# A minibinder's interface, side chain by side chain

The target is a bacterial plasmid stabilization protein.

Target sequence: MRLVFLPQAEMDLEAIGDYIARDNPRRAISFVRELRGQCRKITEAPKAYRPRPELGKGLRSCAYGNYVVFFFEELGLVRIVRVLHGAMDIEAQFAEKGK

Starting binder sequence: SAAERLLEELVRFLGRLGADAEEEDRRIERAMREFLRIAQGQEPIFEDFRDQLHAIMRDAPGEPPAEVRFLIRLFIKYYTGFARRQAALAAAAQ

Backbone model:
Amino acid sequence: MRLVFLPQAEMDLEAIGDYIARDNPRRAISFVRELRGQCRKITEAPKAYRPRPELGKGLRSCAYGNYVVFFFEELGLVRIVRVLHGAMDIEAQFAEKGK
Amino acid sequence: SAAERLLEELVRFLGRLGADAEEEDRRIERAMREFLRIAQGQEPIFEDFRDQLHAIMRDAPGEPPAEVRFLIRLFIKYYTGFARRQAALAAAAQ
């Protein structure tokens, strides 16, 4: 199954690593690799993850530590939309982009 | 030098990922040269960087080239920032 990161998700991943890298660049890169690895794992069974229709039609989420990965799956393609810290106001993050 | 050899390894590796990202590869090469300049005299940082870059290149097969390039760009950025900070701290300790 194919995997694509949308631009905002790539920016989210970079920002997460930026936060860690101030003190620990090895951990910053290893954690970004872990998050990308979890995204690849989604492609093994994307429909097993929690549906989030209140955030967008067809949207699903996958928790990893304190972060939540948001994605769509369609026709054998997983599109990673966002990677957000779980303490954020998730609904506000999606309300600005429309449903 | 070890720095020059590592840069050559990275350039060859980027070429093997494909020729469809020449501008991005030039930016990555430029970023690598900047890191190597800043890390000069910081052997533990250089050695850690080299070991981690080798691991990234070893694990790349089976991943889309654009994702590998993204990871390498972040990797260089993060180590450059760290190397700058360590150099600044060393200078402040004079």

Every verdict on binding comes from a predicted interface, so structures and outcomes alike are computed, not measured.

## Helix 4 and its neighbours

The first mutant puts threonine in place of the binder's Tyr78 and is predicted to bind far more weakly. From helix 4, tyrosine hydrogen-bonds to the target backbone at Glu14 and Asp18 and covers target Gly17, Asp18, Ala21, Pro25, Ala28 and Ile29. Threonine reaches only Ala21 and Ile29, so it is probably too short for this patch. The parent sequence, meaning the best design so far, changes only when a mutant beats it.

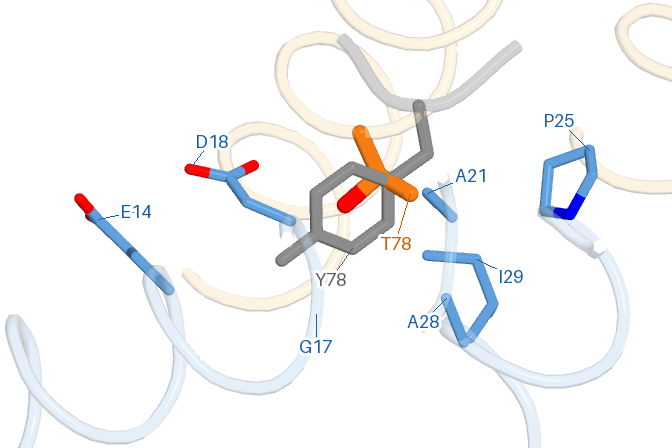
Threonine (orange) in place of Tyr78 (gray), with target residues including Gly17, Ala21 and Ile29 in blue. Throughout, dashed lines are the polar contacts of just the one model drawn; the description keeps to bonds found in a majority of the models.

Asparagine in place of Asp48 underperforms in silico. The aspartate on helix 3 forms a salt bridge with target Arg26, while asparagine, similar in size but neutral, holds no lasting contact. Charge seems to be what counts here.

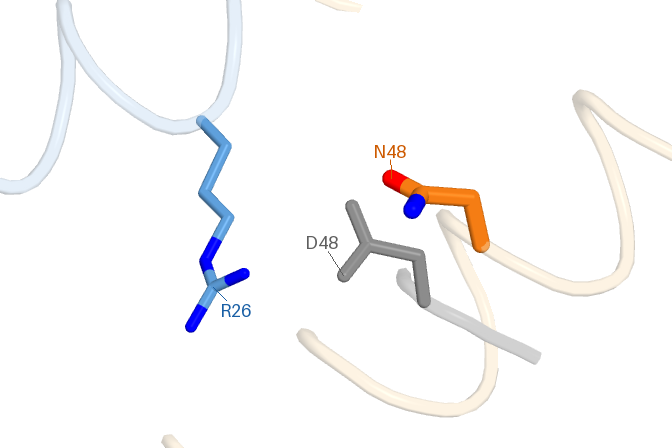
Asparagine in place of Asp48, with target Arg26.

With serine in place of Arg73, computed binding goes down. This helix 4 arginine pairs with target Glu14, which the short, uncharged serine fails to engage. Binder Glu63 and Tyr78 also lose contacts, so the cost may extend beyond one salt bridge.

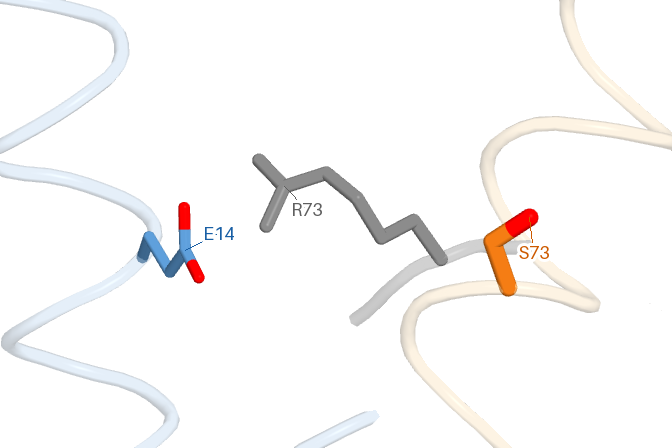
Serine in place of Arg73, with target Glu14.

## The loop and the later turns of helix 4

Aspartate in place of Glu63, together with glutamine in place of Phe82, comes out far behind in the prediction. In the loop, the shorter acid drops the salt bridge to target Arg40. On helix 4, glutamine only grazes target Pro25, where the phenyl ring had rested. Either mutation could be responsible, or both.

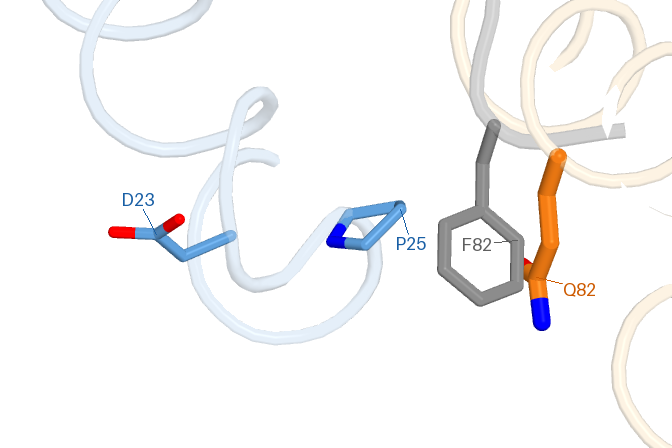
Glutamine in place of Phe82, with target Asp23 and Pro25.

Tyrosine in place of Lys77 is predicted to impair binding severely. The lysine's positive charge bridges two target acids, Glu14 and Asp18. Tyrosine leans against Asp18 but cannot replace either salt bridge, which likely explains the drop.

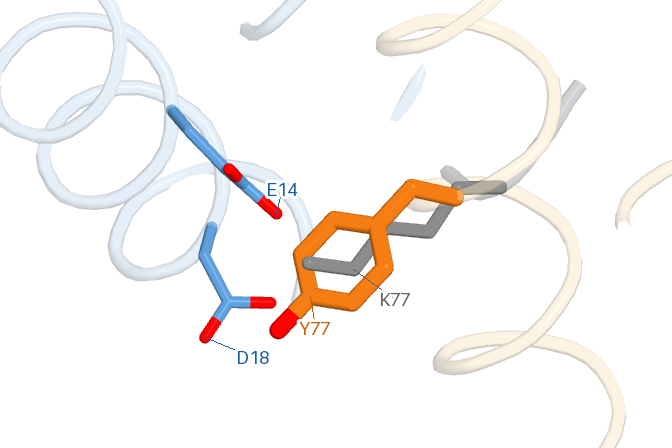
Tyrosine in place of Lys77, with target Glu14 and Asp18.

A mutant with lysine in place of Phe82 is predicted to bind more weakly. Contact with target Pro25 nearly vanishes, and binder Arg85 loses its hydrogen bond to the backbone of target Arg22. A flat ring probably suits the proline's nonpolar surface better than a flexible, charged chain.

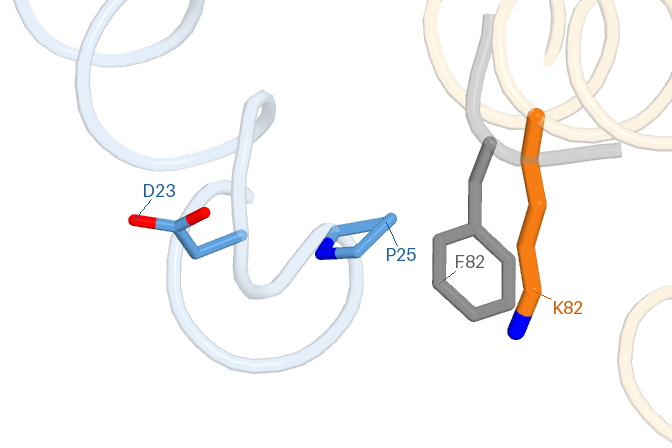
Lysine in place of Phe82, with target Asp23 and Pro25.

Proline in place of Glu63 comes out behind in the prediction. The loop residue gives up its salt bridge to target Arg40 and finds no other steady contact. That loss may be the cause, though proline also restricts the shapes a loop can take.

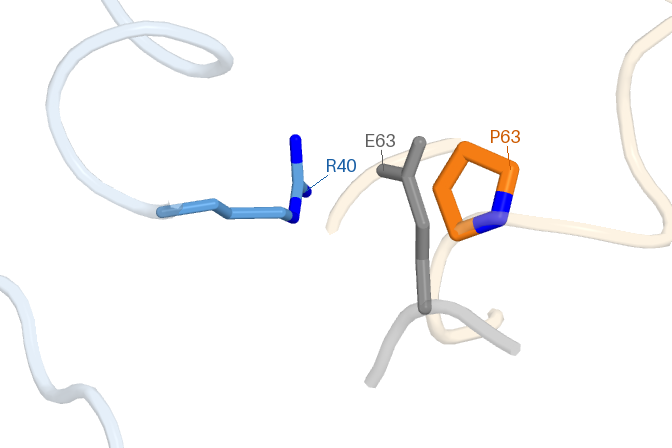
Proline in place of Glu63, with target Arg40.

## The middle of helix 4

Phenylalanine in place of Tyr78 is predicted to improve binding and joins the parent sequence. Removing the hydroxyl ends the hydrogen bonds to the target backbone, but the ring still covers target Gly17, Asp18, Ala21, Ala28 and Ile29, and it trades Pro25 for Val32. Burying a hydroxyl means stripping away its water, and on this largely nonpolar patch the hydrogen bonds may not repay that cost.

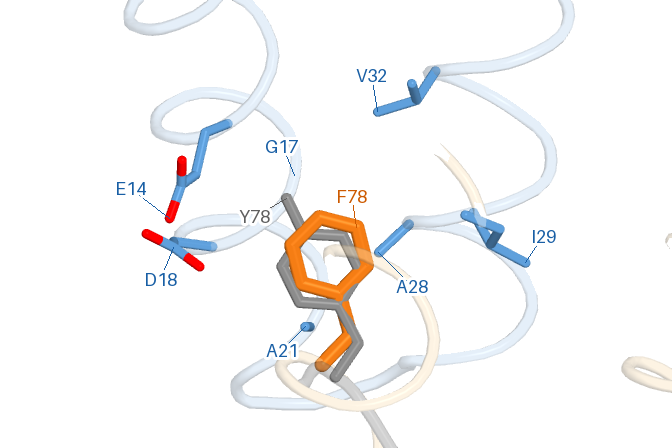
Phenylalanine in place of Tyr78, with target residues including Gly17, Ala28 and Val32.

With tryptophan in place of Phe78 and glutamate in place of Phe82, computed binding is about level, and the parent sequence stands. Tryptophan covers the same patch and adds a hydrogen bond to target Asp18. Glutamate stays against target Pro25 but loses Asp23, a fellow acid. The mutations could each be neutral, or they could cancel out.

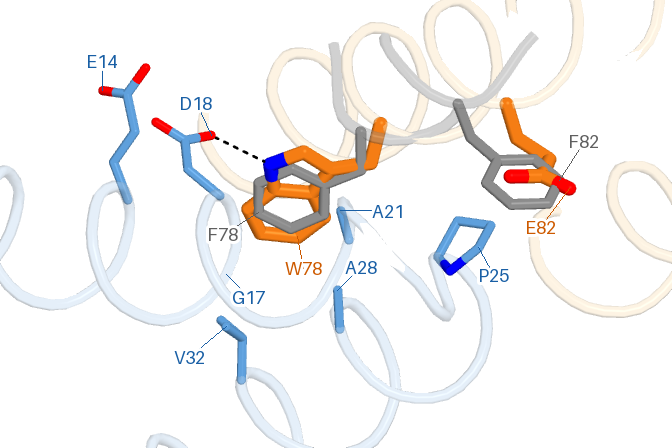
Tryptophan in place of Phe78 and glutamate in place of Phe82, with target residues including Asp18, Ala21 and Pro25.

Leucine in place of Phe75 outperforms the parent sequence in silico and is carried forward. Both side chains lie against target Ile29. Nearby, binder Phe70 gains contact with target Leu13, while binder Leu71 loses target Ile29 and binder Arg73 loses its salt bridge. The smaller leucine may fit more easily, but the contacts offer no clear explanation.

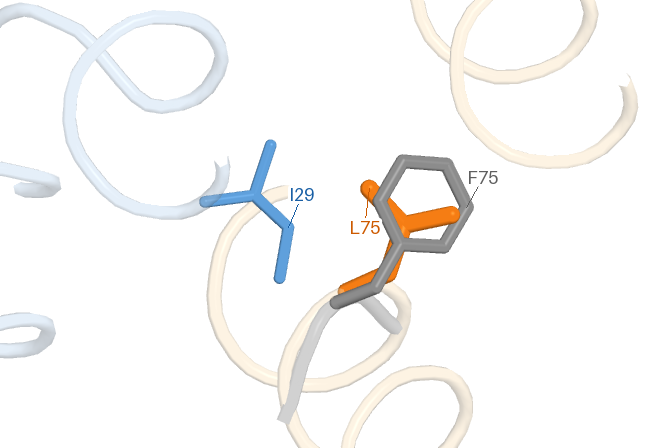
Leucine in place of Phe75, with target Ile29.

Aspartate in place of Lys77 sends computed binding sharply down, and the binder can no longer be placed reliably on the target. An acid now occupies the position that paired with target Glu14 and Asp18, so repulsion is a likely cause.

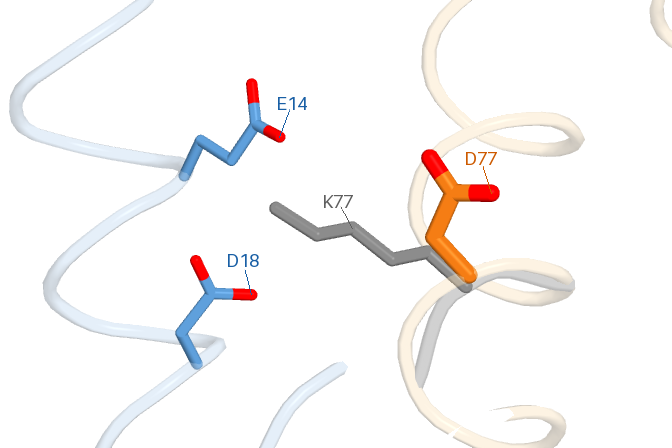
Aspartate in place of Lys77, laid onto the parent's pose, with target Glu14 and Asp18.

## Helix 3 and position 78

Isoleucine in place of Asp59 makes little difference to predicted binding and is not kept. A salt bridge from helix 3 to target Arg33 shrinks to a glancing touch, suggesting that this pair contributes little overall.

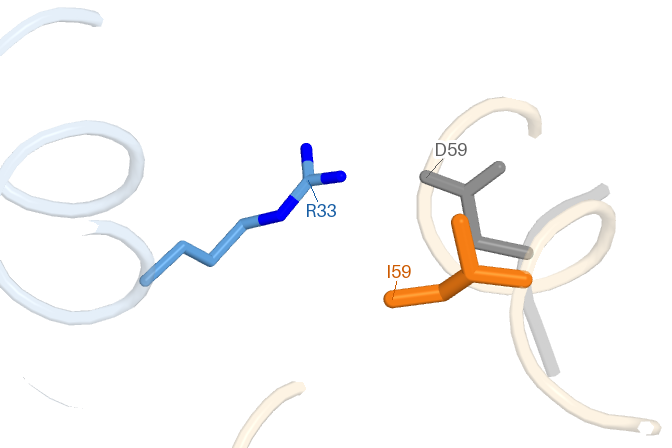
Isoleucine in place of Asp59, with target Arg33.

Combining asparagine in place of Asp48 with valine in place of Phe78 underperforms badly in silico. The modelled complex is too uncertain to show new contacts. In the parent, these positions supply the salt bridge to target Arg26 and the ring over the patch around target Ala21. The asparagine was already unfavorable alone, and valine, like threonine earlier, is probably too short.

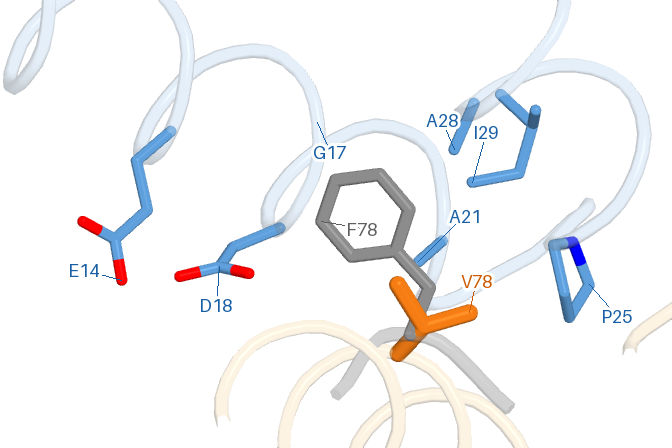
Valine in place of Phe78, with target residues including Gly17, Ala21 and Ile29.

Alanine in place of Pro44 leaves the prediction essentially unchanged, so proline stays. Neither residue makes a lasting target contact from this spot on helix 3, which fits the result.

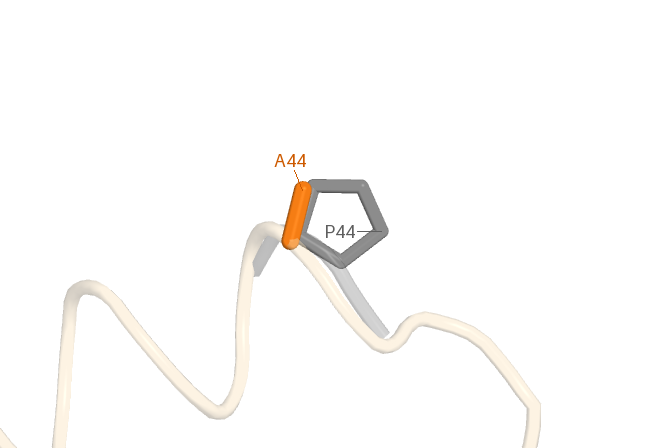
Alanine in place of Pro44, with no target residue close enough to draw.

## From the loop along helix 4

Leucine in place of Glu63 plus tyrosine in place of Phe82 roughly ties with the parent sequence in silico, and the pair is set aside. Leucine only brushes target Arg40, the glutamate's salt bridge partner, while tyrosine preserves the ring's contacts with target Asp23 and Pro25. Binder Arg73 regains its bridge to target Glu14, perhaps offsetting a loss at the loop.

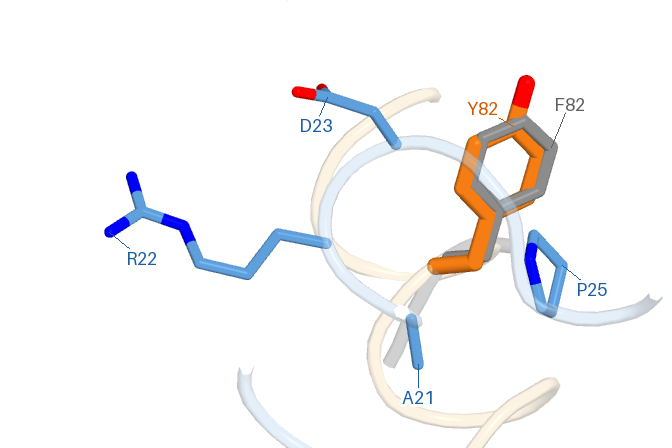
Tyrosine in place of Phe82, with target Ala21, Arg22, Asp23 and Pro25.

Leucine in place of Glu63 plus threonine in place of Phe70 is predicted to bind more tightly, and both mutations enter the parent sequence. This time leucine replaces the salt bridge with packing against target Arg40, plausibly along the arginine's nonpolar stem. Phenylalanine had touched target Glu10, Leu13 and Arg36, whereas threonine just skims Glu10. Binder Arg73 again recovers its bridge. Removing the bulky ring may let its neighbours settle, but neither mutation is tested alone.

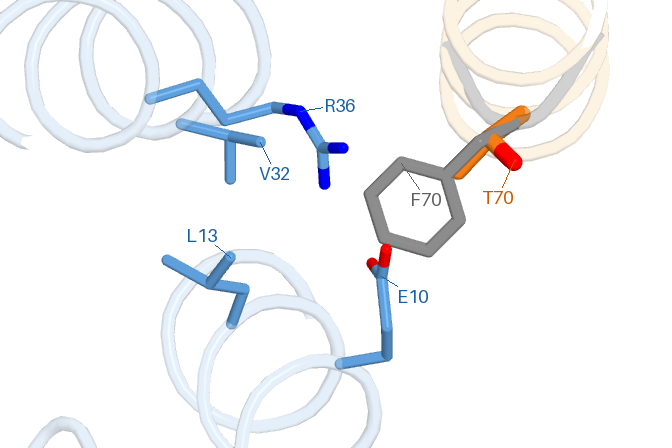
Threonine in place of Phe70, with target Glu10, Leu13, Val32 and Arg36.

With serine in place of Leu71 and alanine in place of Leu74, computed binding falls steeply, and no trustworthy arrangement of the complex emerges. The leucines had rested on target Arg33 and Glu14, respectively. Shrinking both probably removes needed nonpolar bulk from helix 4, though their shares cannot be separated.

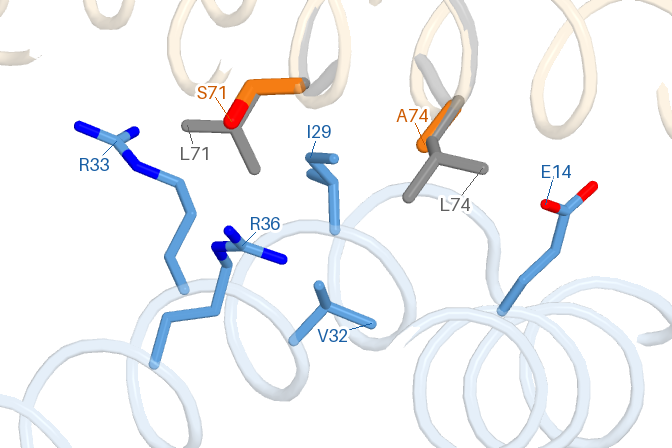
Serine in place of Leu71 and alanine in place of Leu74, laid onto the parent's pose, with target residues including Glu14 and Arg33.

Threonine in place of Glu67, paired with methionine in place of Phe78, is predicted to impair binding. The glutamate's salt bridges to target Arg36 and Arg40 give way to a faint contact with Arg36. Methionine retains much of the ring's footprint but misses target Asp18 and Pro25. Both losses could contribute.

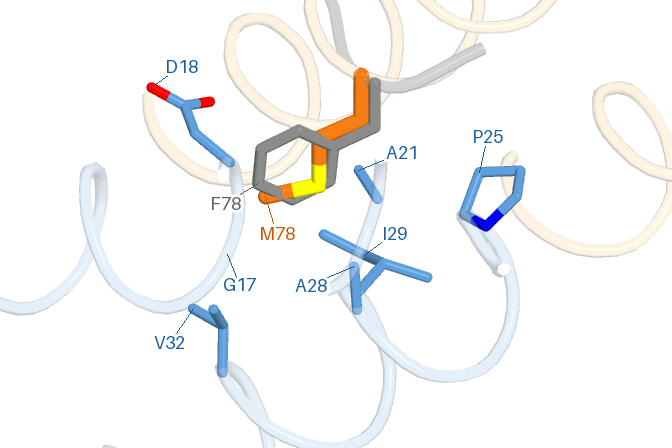
Methionine in place of Phe78, with target residues including Asp18, Ala21 and Pro25.

## The whole interface

The best design overall carries leucine in place of Glu63, threonine in place of Phe70, leucine in place of Phe75 and phenylalanine in place of Tyr78. It is predicted to bind far more tightly than the starting binder, with a confidently modelled interface.

Final binder sequence: SAAERLLEELVRFLGRLGADAEEEDRRIERAMREFLRIAQGQEPIFEDFRDQLHAIMRDAPGLPPAEVRTLIRLLIKFYTGFARRQAALAAAAQ

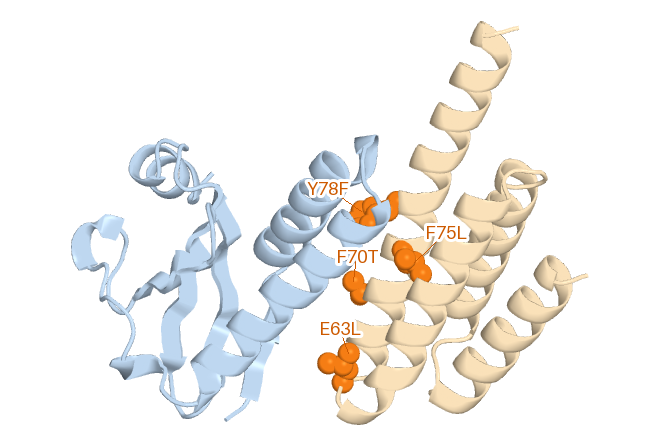
The final complex, with the target in pale blue, the binder in pale orange and the side chains that differ from the start as orange spheres.

The predictions favor a binder that relies on helix 4. At position 78 they prefer an aromatic ring over the target patch around Gly17, Ala21, Ala28 and Ile29, with phenylalanine ahead of tyrosine and tryptophan tolerated in a double mutant. Leucines at binder positions 71, 74 and 75 supply nearby packing, and a ring at 82 is the best-supported partner for target Pro25.

Around that core, they favor complementary charges: binder Lys77 and Arg73 facing the target's acidic Glu14 and Asp18 region, and binder Asp48 facing target Arg26. Binder Glu67 looks worth keeping too, although it is changed only in a pair. The acid at 59 appears dispensable, and leucine can replace the one at 63 when threonine occupies 70.

The changes to avoid, by these predictions, are a nonaromatic residue at 78, loss of charge at 48, 73 or especially 77, lysine at 82, proline at 63, and shrinking 71 and 74 together.